# Antibody substitutions against a Bacillales post-transcriptional regulator

The target was a post-transcriptional regulator from Bacillales: METDDRPMTEEEWVATIEYLCNSKAEEFHLFGYEHVSGEEIWLCVSEKYGKTGQPAKHQVVNDILSLKVTKFMNFMTLSAFKGTHF

The starting antibody Fv, with its heavy chain (HC) and light chain (LC) each numbered sequentially, was: VH: EVQLVESGGGLVQPGRSLRLSCTASGFTFSNFNMSWVRQAPGKGLEWVAEIQSPADNYHTEYAESVKGRFTISRDDSKSIVYLQMNSLRTEDTALYYCTRVGIMPTLKPYQMDYAMDVWGKGTTVTVSS VL: DIQMTQSPSSVSASVGDRVTITCRASQSISSYLNWYQQKPGKAPKLLIYAADSLESGVPSRFSGSGSGTDFTLTISSLQPEDFASYFCQQMNSTPRTFGGGTKVEME

Modelled complex:
């Protein structure tokens, strides 16, 4: 007998993203990048979704958890060249 | 070129059924949620239905005015969205637009922003005796 | 369901005028508010998403503002191509309700 998976509400999902991004920012603080915010983490992770389309929720979670500081710093550098807000 | 082309509109009597089709091209159809929006002659826009991509298990939602009568579906192998309209009423008379629900560049923290960024030209459904 | 009350229903204006259109939600929709332009005989076109973000290719004379329940679309200096109908739409929840529309007409 199969049970239906309960979808997360949009509010629950946003809270999950915020929690994970803040946790990733704290990880980067331990590496000496003290001024990284969860919001900057989210901008970095989500940049590709406009081009690649709707991600599955587990892909979003993995993208946040697997983000490396070097990829994040490259994003910050490229965003500064393009004039993207931070 | 990103395009949505609707078909299947026509004149039908109340109580009858009609199926609309929307053929998508120029983008990876399976990556996007799709929607139908209608506009009665000389009136405003009314959201009708939405179907999510495979990433969200094809979940569907409907306007209360059509719930139980209309069914949205998709065939990702053909890049087609359908709207099956049963038990048609005169108030269903409208131009029916197919829309893509785009994922907009993120400007607000921790959320994804959506908008109907691509529209077809519409197909006309007239329900009258 | 979230009701969207849009005003005015029509406005007569001249080229160069500042035009302001408002949209009110029956409950908070945060910033999940879109604006569309529709010219006669054409499909709607996205102008603004997330309350205040311009879609690519939209002229800077268009601006959006607001959060929560009260939102505004402003055209700072009306151009001949801006005579059209404008619709707000909330994306906070399903159904994705539209406002009743505002027709901007030449005086």
């Amino acid at each position: 007998m199969e049970t239906d998976d309960r979808p997360m509400t949009e509010e629950e999902w946003v809270a999950t993203i915020e929690y994970l991004c803040n946790s990733k920012a704290e990880e980067f603080h331990l590496f000496g990048y003290e001024h990284v915010s969860g919001e900057e983490i989210w901008l970095c992770v989500s940049e590709k979704y406009g081009k690649t389309g709707q991600p599955a929720k587990h892909q979003v979670v993995n993208d946040i958890l697997s983000l490396k500081v070097t990829k994040f710093m490259n994003f910050m550098t490229l965003s500064a060249f393009k004039g993207t807000h931070f | 070129e990103v395009q949505l082309v609707e078909s299947g509109g026509g004149l039908v009597q109340p109580g009858r059924s009609l199926r609309l089709s929307c053929t998508a091209s120029g983008f990876t159809f399976s990556n996007f949620n799709m929607s139908w929006v209608r506009q009665a002659p000389g009136k405003g826009l009314e959201w009708v239905a939405e179907i999510q991509s495979p990433a969200d298990n094809y979940h569907t939602e409907y306007a209360e005015s059509v719930k139980g009568r209309f069914t949205i579906s998709r065939d990702d192998s053909k890049s087609i969205v359908y709207l099956q309209m049963n038990s048609l009423r005169t108030e269903d008379t409208a131009l029916y637009y197919c829309t893509r629900v785009g994922i907009m560049p993120t400007l607000k923290p921790y959320q994804m922003d959506y908008a109907m960024d691509v529209w077809g030209k519409g197909t006309t459904v007239t329900v009258s005796s | 369901d979230i009701q969207m009350t849009q005003s005015p229903s029509s406005v007569s204006a001249s080229v160069g005028d500042r035009v302001t259109i408002t949209c009110r939600a029956s409950q908070s929709i945060s910033s999940y508010l879109n604006w569309y332009q529709q010219k006669p005989g054409k499909a709607p076109k996205l102008l603004i998403y997330a309350a205040d973000s311009l879609e690519s290719g939209v002229p800077s004379r268009f601006s959006g503002s607001g959060s929560g329940t009260d939102f505004t679309l402003t055209i700072s200096s009306l151009q001949p191509e801006d005579f059209a109908s404008y619709f707000c739409q909330q994306m906070n929840s399903t159904p994705r309700t539209f406002g009743g529309g505002t027709k901007v007409e030449m005086e």

Every structure and every effect on binding described here came from a computational prediction, and none was measured.

## HC A55G and HC Y110V

The first round paired A55G in CDR-H2 with Y110V in CDR-H3, and predicted binding was reduced relative to the starting design. HC Ala55 had only grazed the target's Gln54, Pro55 and Ala56. HC Tyr110, by contrast, had nestled among target Ile17, Glu18, Cys21, Gly38, Glu39 and Trp42, with hydrogen bonds to Asn22 and the backbone of Glu39.

The variant could not be placed reliably on the target, so there were no new contacts to read. A valine probably could not fill the space left by an aromatic ring, but glycine may also have loosened CDR-H2. Neither substitution was kept.

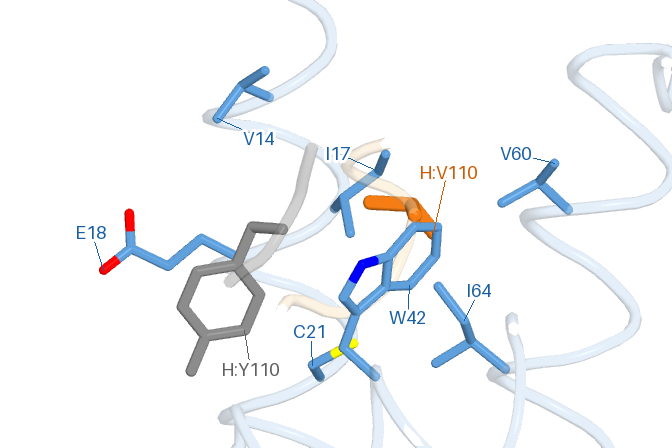
HC Y110V is laid onto the earlier design's pose, with the old side chain in gray, the new one in orange, and target residues including Ile17, Cys21 and Trp42 in blue. These views use one predicted model apiece and draw its polar contacts as dashes; only those that persist from model to model count as bonds in the text.

## HC I103F and LC M91L

Next came I103F in CDR-H3 together with M91L in CDR-L3, which left predicted binding essentially unchanged. HC Ile103 had rested against target Gly53 and Gln54, whereas the larger phenylalanine met Tyr49 and Gln54. LC Met91 had made no consistent contact, and the leucine just reached target Glu10.

Meanwhile, HC Asn31 lost its contact with target Gly53 and its backbone hydrogen bond to Gln54. Gains and losses may simply have cancelled, and the starting design stayed in place.

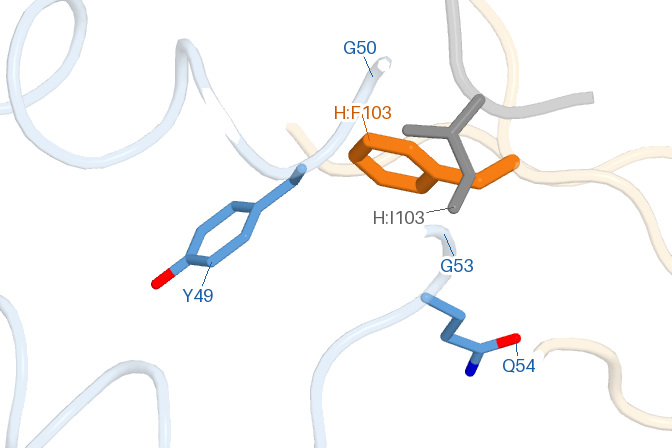
HC I103F is shown with target Tyr49, Gly50, Gly53 and Gln54.

## HC K108L

A single substitution in CDR-H3, K108L, gave a poorer predicted binder. HC Lys108 had merely brushed target Trp42, and the variant yielded no trustworthy binding geometry, so the contacts did not explain the result. One possibility was that a positive charge suited this glutamate-rich face of the target even from a distance. The lysine was retained.

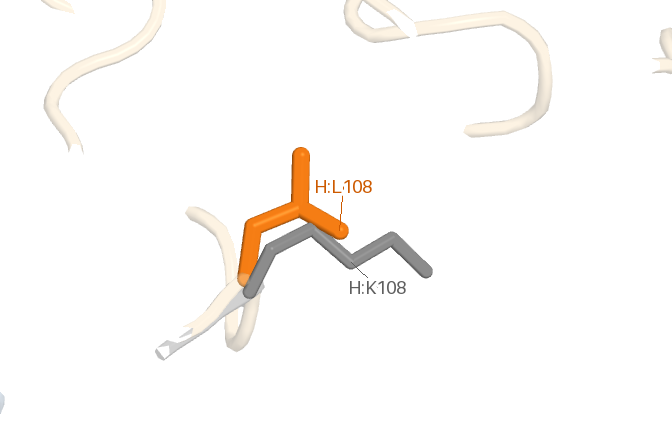
HC K108L is shown alone, with no target residue near enough to draw.

## HC Y110N

With Y110N alone in CDR-H3, the design ranked far lower than the start, and its position on the target became uncertain. Here the loss could be assigned to a single position. HC Tyr110 had laid a broad ring between the target helix carrying Ile17 and Cys21 and the one carrying Gly38 and Trp42. Asparagine could still offer hydrogen bonds, but it was presumably too short and too polar for that space. It was not carried forward.

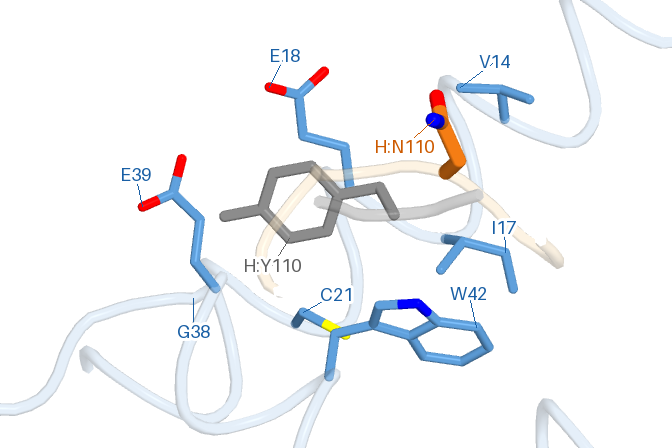
HC Y110N appears among target residues including Ile17, Glu18, Cys21, Glu39 and Trp42.

## LC Y32I

Over in CDR-L1, Y32I was predicted to destabilize the complex. LC Tyr32 had made only glancing contact with target Glu10 and Val14, and no dependable pose emerged with isoleucine. Such light contacts hardly accounted for the loss. The tyrosine may have supported the neighbouring loops, or offered reach and polarity that isoleucine lacked. The starting design remained the best design so far.

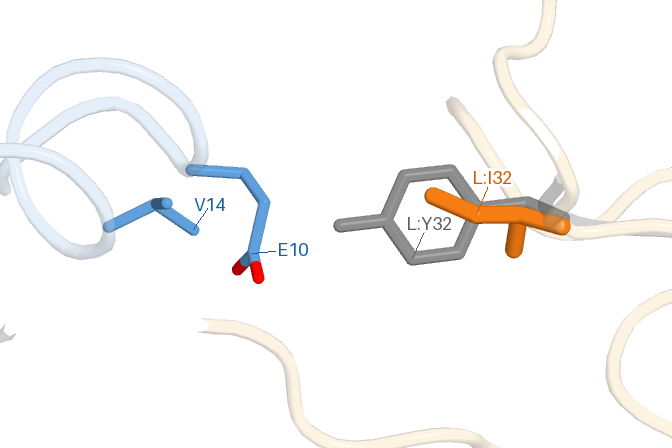
LC Y32I is overlaid on the earlier design's pose beside target Glu10 and Val14.

## HC Y110V and HC Q111A

This round changed adjacent CDR-H3 residues, Y110V and Q111A, and the variant ranked lower. HC Gln111 had hydrogen-bonded to target Trp42 through its own backbone, which alanine could in principle also do. HC Tyr110 had relied on its large side chain, which valine could not imitate.

That made the missing ring the likelier cause, although the substitutions were not separated and the modelled complex was too uncertain to check. Both were dropped.

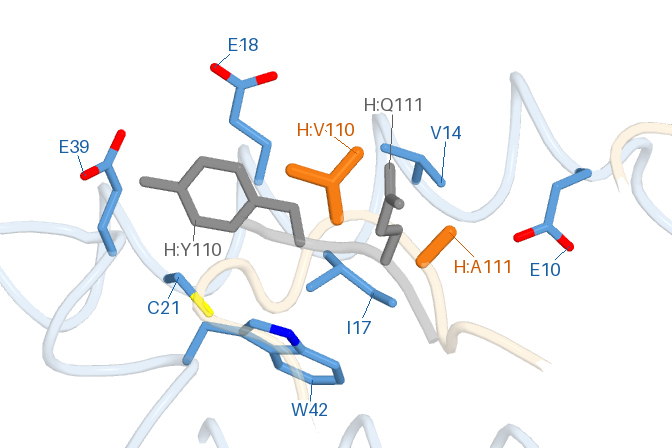
HC Y110V and HC Q111A are laid onto the earlier design's pose near target Glu10, Val14, Ile17, Cys21 and Trp42.

## HC Y110S

Predicted binding was reduced by the CDR-H3 substitution Y110S. Serine kept a hydroxyl group, but held it close to the backbone, with no ring to cover target Ile17, Cys21 and Trp42. The variant settled into no clear binding mode. The inference was that a hydroxyl on a small side chain could not stand in for HC Tyr110, which stayed.

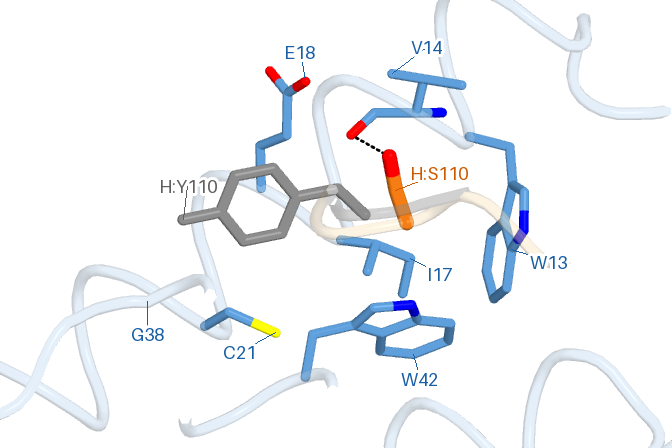
HC Y110S is drawn with target residues including Ile17, Glu18, Cys21, Gly38 and Trp42.

## HC D56R and HC Y110T

Combining D56R in CDR-H2 with Y110T in CDR-H3 produced a much poorer predicted binder. HC Asp56 had been in faint contact with target Gln54 and Lys57, so arginine brought bulk and a positive charge near a lysine. Threonine, like the earlier replacements for HC Tyr110, removed the ring.

Either change could have hurt, and without a reliable structure their new contacts were unknown. The starting design was kept.

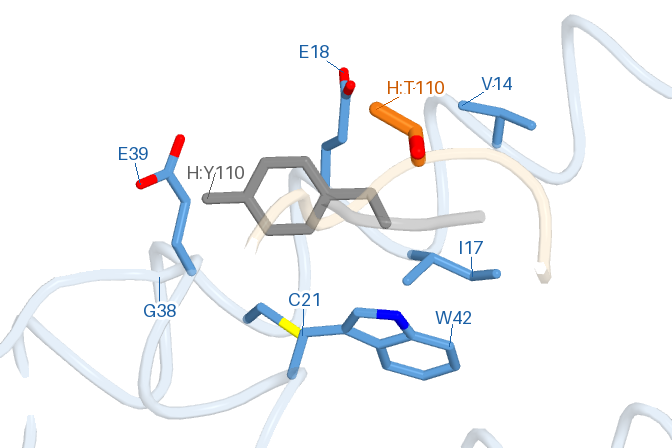
HC Y110T is shown with target residues including Ile17, Cys21, Gly38, Glu39 and Trp42.

## HC Q111Y and HC M112L

The CDR-H3 pair Q111Y and M112L ranked about level with the starting design. HC Tyr111 preserved the backbone hydrogen bond to target Trp42 and added contact with Val14. HC Leu112 lay against target Trp42 and Pro55, just as the methionine had.

One hydrophobic side chain thus appeared to do the job of another, while the added contact brought no net gain for the pair. Neither substitution was adopted.

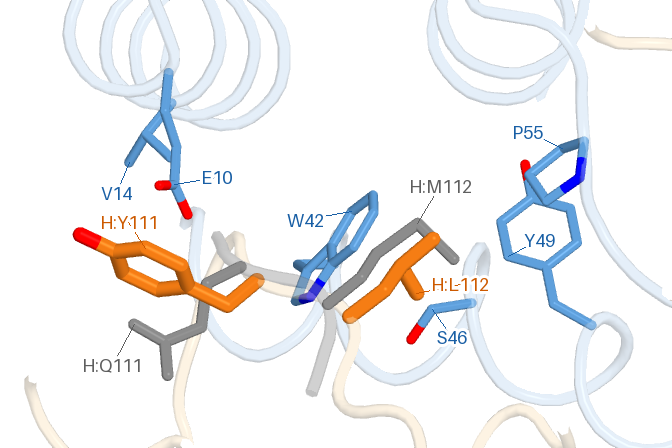
HC Q111Y and HC M112L appear with target residues including Val14, Trp42, Tyr49 and Pro55.

## HC D56T

D56T, alone in CDR-H2, was predicted to stabilize the complex greatly. Where HC Asp56 had only skimmed target Gln54 and Lys57, threonine sat against Gln54. The neighbouring CDR-H1 contacts changed too. HC Asn33 gained a hydrogen bond to target Gln54. HC Asn31 switched its hydrogen bond from the backbone of target Thr52 to that of Lys51, and gave up its contact with Gly53 and its backbone pairing with Gln54.

Why might so small a change have mattered? A charged carboxylate is costly to remove from water, so a compact, neutral threonine may have let these loops fit more comfortably around target Gln54. This variant became the best design so far.

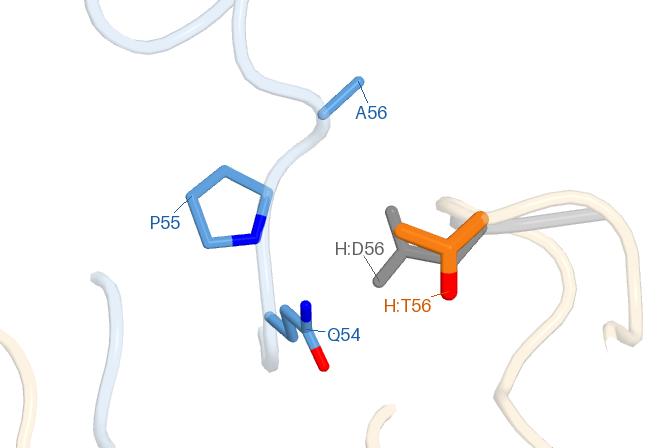
HC D56T is shown with the old binder laid onto the new pose, beside target Gln54, Pro55 and Ala56.

## HC L107R and LC S30R

On that background, L107R in CDR-H3 and S30R in CDR-L1 together improved predicted binding. Neither original residue had engaged the target consistently. HC Arg107 now grazed target Phe86, and LC Arg30 came lightly against target Glu10, Glu11 and Val14.

Elsewhere, hydrogen bonds were gained from HC Thr106 to target Ser46, from HC Tyr114 to target Gln54, and between the backbones of HC Asn31 and target Gln54. The bond from HC Asn33 to that glutamine was lost. Added positive charge plausibly complemented the acidic target, though neither arginine could be credited alone. Both were carried forward.

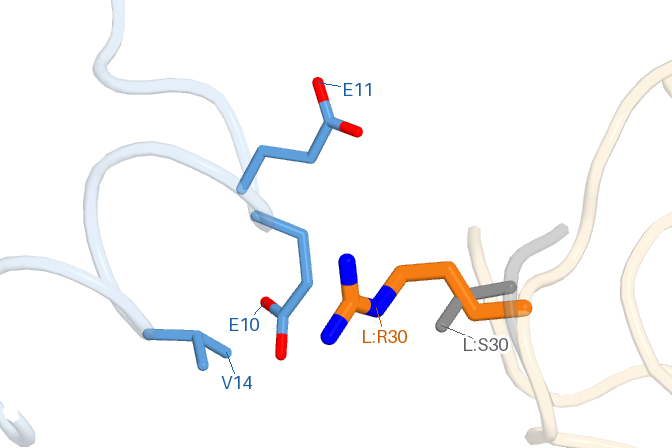
LC S30R is drawn beside target Glu10, Glu11 and Val14.

## LC N92L

Adding N92L in CDR-L3 gave a better predicted binder than the best design so far. LC Asn92 had made no lasting contact, whereas leucine leaned against target Glu10. A leucine beside a glutamate may sound odd, but glutamate has a hydrocarbon stem beneath its charge, and the leucine may have covered that.

The contacts around target Gln54 shifted as well. The HC Asn33 hydrogen bond and close contact from HC Thr56 were present again, while the bonds from HC Tyr114 and the HC Asn31 backbone disappeared. The substitution was kept.

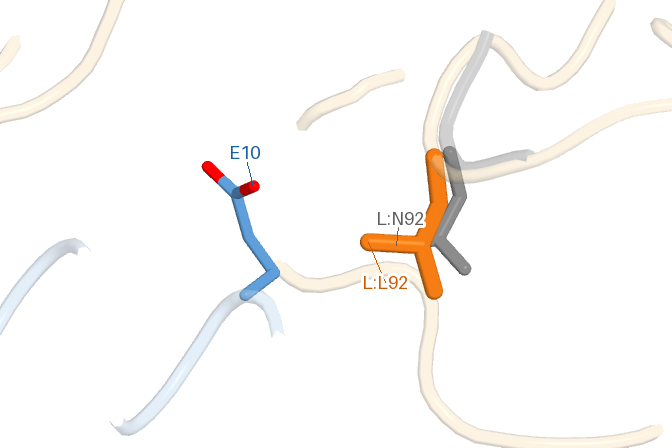
LC N92L is shown next to target Glu10.

## HC Y110F

With Y110F in CDR-H3, predicted binding stayed about the same. Phenylalanine met the same target residues as HC Tyr110: Ile17, Glu18, Cys21, Gly38, Glu39 and Trp42. The hydrogen bond to the backbone of target Glu39 went, as did the contact between HC Pro109 and target Phe86.

Set beside the serine and asparagine variants, this suggested that the ring did most of the work and the hydroxyl was dispensable. With no clear gain, the tyrosine was retained.

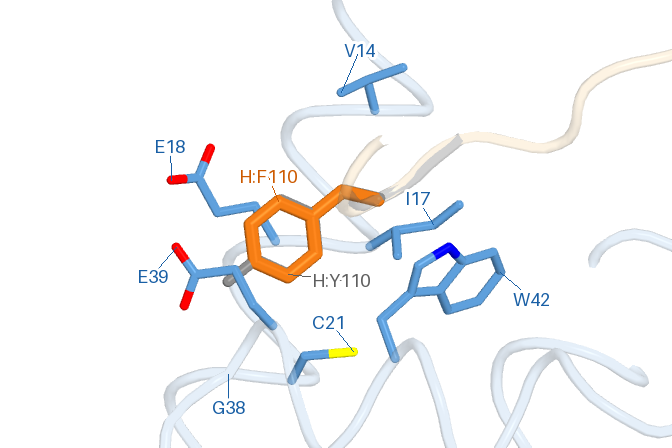
HC Y110F appears among target residues including Ile17, Glu18, Cys21, Gly38, Glu39 and Trp42.

## HC T56H and HC I103L

T56H in CDR-H2 came with I103L in CDR-H3, and the pair was predicted to destabilize the complex severely. HC His56 kept the threonine's contact with target Gln54, added a hydrogen bond to that residue's backbone, and reached Pro55. But where HC Ile103 had by then spanned target Tyr49, Gly50, Gly53 and Gln54, leucine held only Tyr49.

Further along CDR-H3, HC Thr106 and HC Pro109 both lost target Phe86, and HC Gln111 lost its backbone hydrogen bond to target Trp42. Either the bulkier histidine or the differently branched leucine may have unseated this loop. Both were discarded.

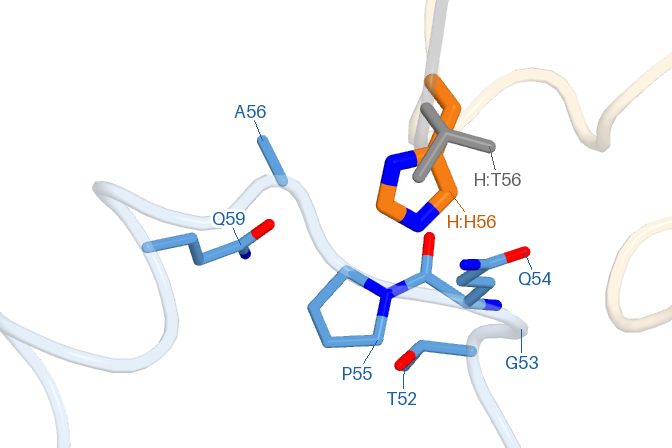
HC T56H is shown with the old binder laid onto the new pose, near target residues including Gly53, Gln54 and Pro55.

## HC Q111Y

Made alone in CDR-H3, Q111Y ranked far lower than the best design so far. HC Tyr111 kept the backbone hydrogen bond to target Trp42 and added contacts with Glu10 and Val14. Across the interface, however, HC Asn31 left target Lys51 and returned to its starting contacts with Thr52, Gly53 and Gln54, while HC Asn33 and HC Thr56 lost their hold on target Gln54.

The larger ring may therefore have undone the arrangement that arrived with HC D56T. That would fit its neutral showing earlier, when there was no such arrangement to lose, although HC M112L had also been present then. The glutamine stayed.

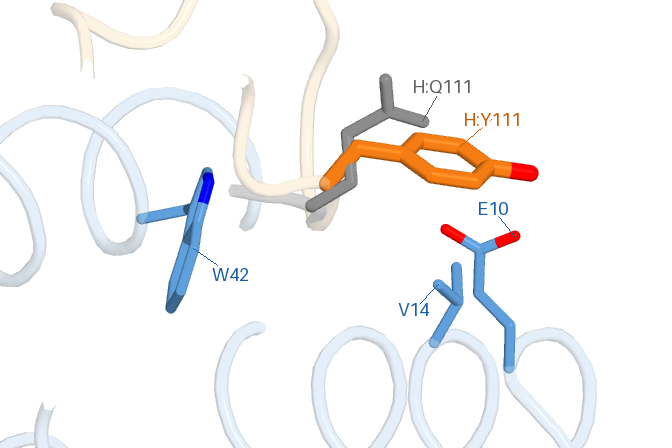
HC Q111Y is drawn with target Glu10, Val14 and Trp42.

## HC D56T, HC L107R, LC S30R and LC N92L together

The best design overall carried these four substitutions, ranked far higher than the start, and had a confidently predicted interface. Its sequence was: VH: EVQLVESGGGLVQPGRSLRLSCTASGFTFSNFNMSWVRQAPGKGLEWVAEIQSPATNYHTEYAESVKGRFTISRDDSKSIVYLQMNSLRTEDTALYYCTRVGIMPTRKPYQMDYAMDVWGKGTTVTVSS VL: DIQMTQSPSSVSASVGDRVTITCRASQSIRSYLNWYQQKPGKAPKLLIYAADSLESGVPSRFSGSGSGTDFTLTISSLQPEDFASYFCQQMLSTPRTFGGGTKVEME

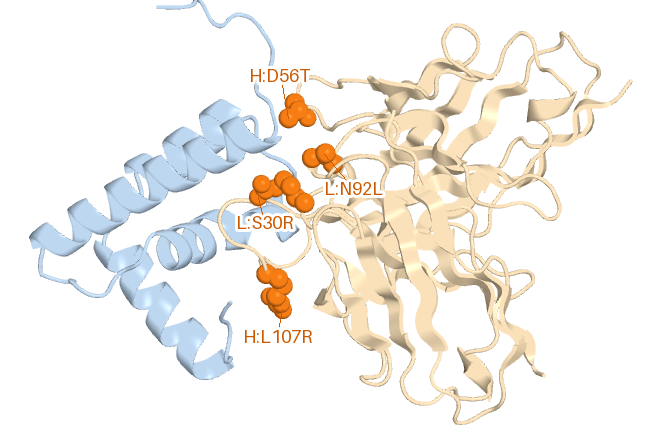
The whole final complex is shown with the target in pale blue, the binder in pale orange, and the side chains that differ from the start as orange spheres.

So what did this target want from a binder? At the centre, the predictions favored an aromatic ring at HC 110, either tyrosine or phenylalanine, against target Ile17, Cys21 and Trp42. The rest of CDR-H3 spread out from there. HC Ile103 covered target Tyr49, Gly50, Gly53 and Gln54, and HC Met112 supplied a hydrophobic surface for target Trp42, Tyr49 and Pro55. HC Pro109 met target Glu39 and Phe86, while HC Thr106 and the HC Gln111 backbone hydrogen-bonded to target Ser46 and Trp42, respectively.

Around target Gln54, the predictions favored a small, neutral threonine at HC 56, alongside HC Asn31, Asn33 and Tyr114. At the acidic patch, they favored leucine at LC 92 and tyrosine at LC 32, both against target Glu10, with the tyrosine also hydrogen-bonding to it. Arginines at HC 107 and LC 30 were favored as a pair, and in the final model LC Arg30 formed a salt bridge with target Glu11.

The predictions argued against small, non-aromatic side chains at HC 110, against HC K108L and LC Y32I, and, in the final background, against HC Q111Y or the pairing of HC T56H with HC I103L. Those two variants added contacts locally while losing others elsewhere, so the predictions favored judging each substitution by what it did to the whole interface.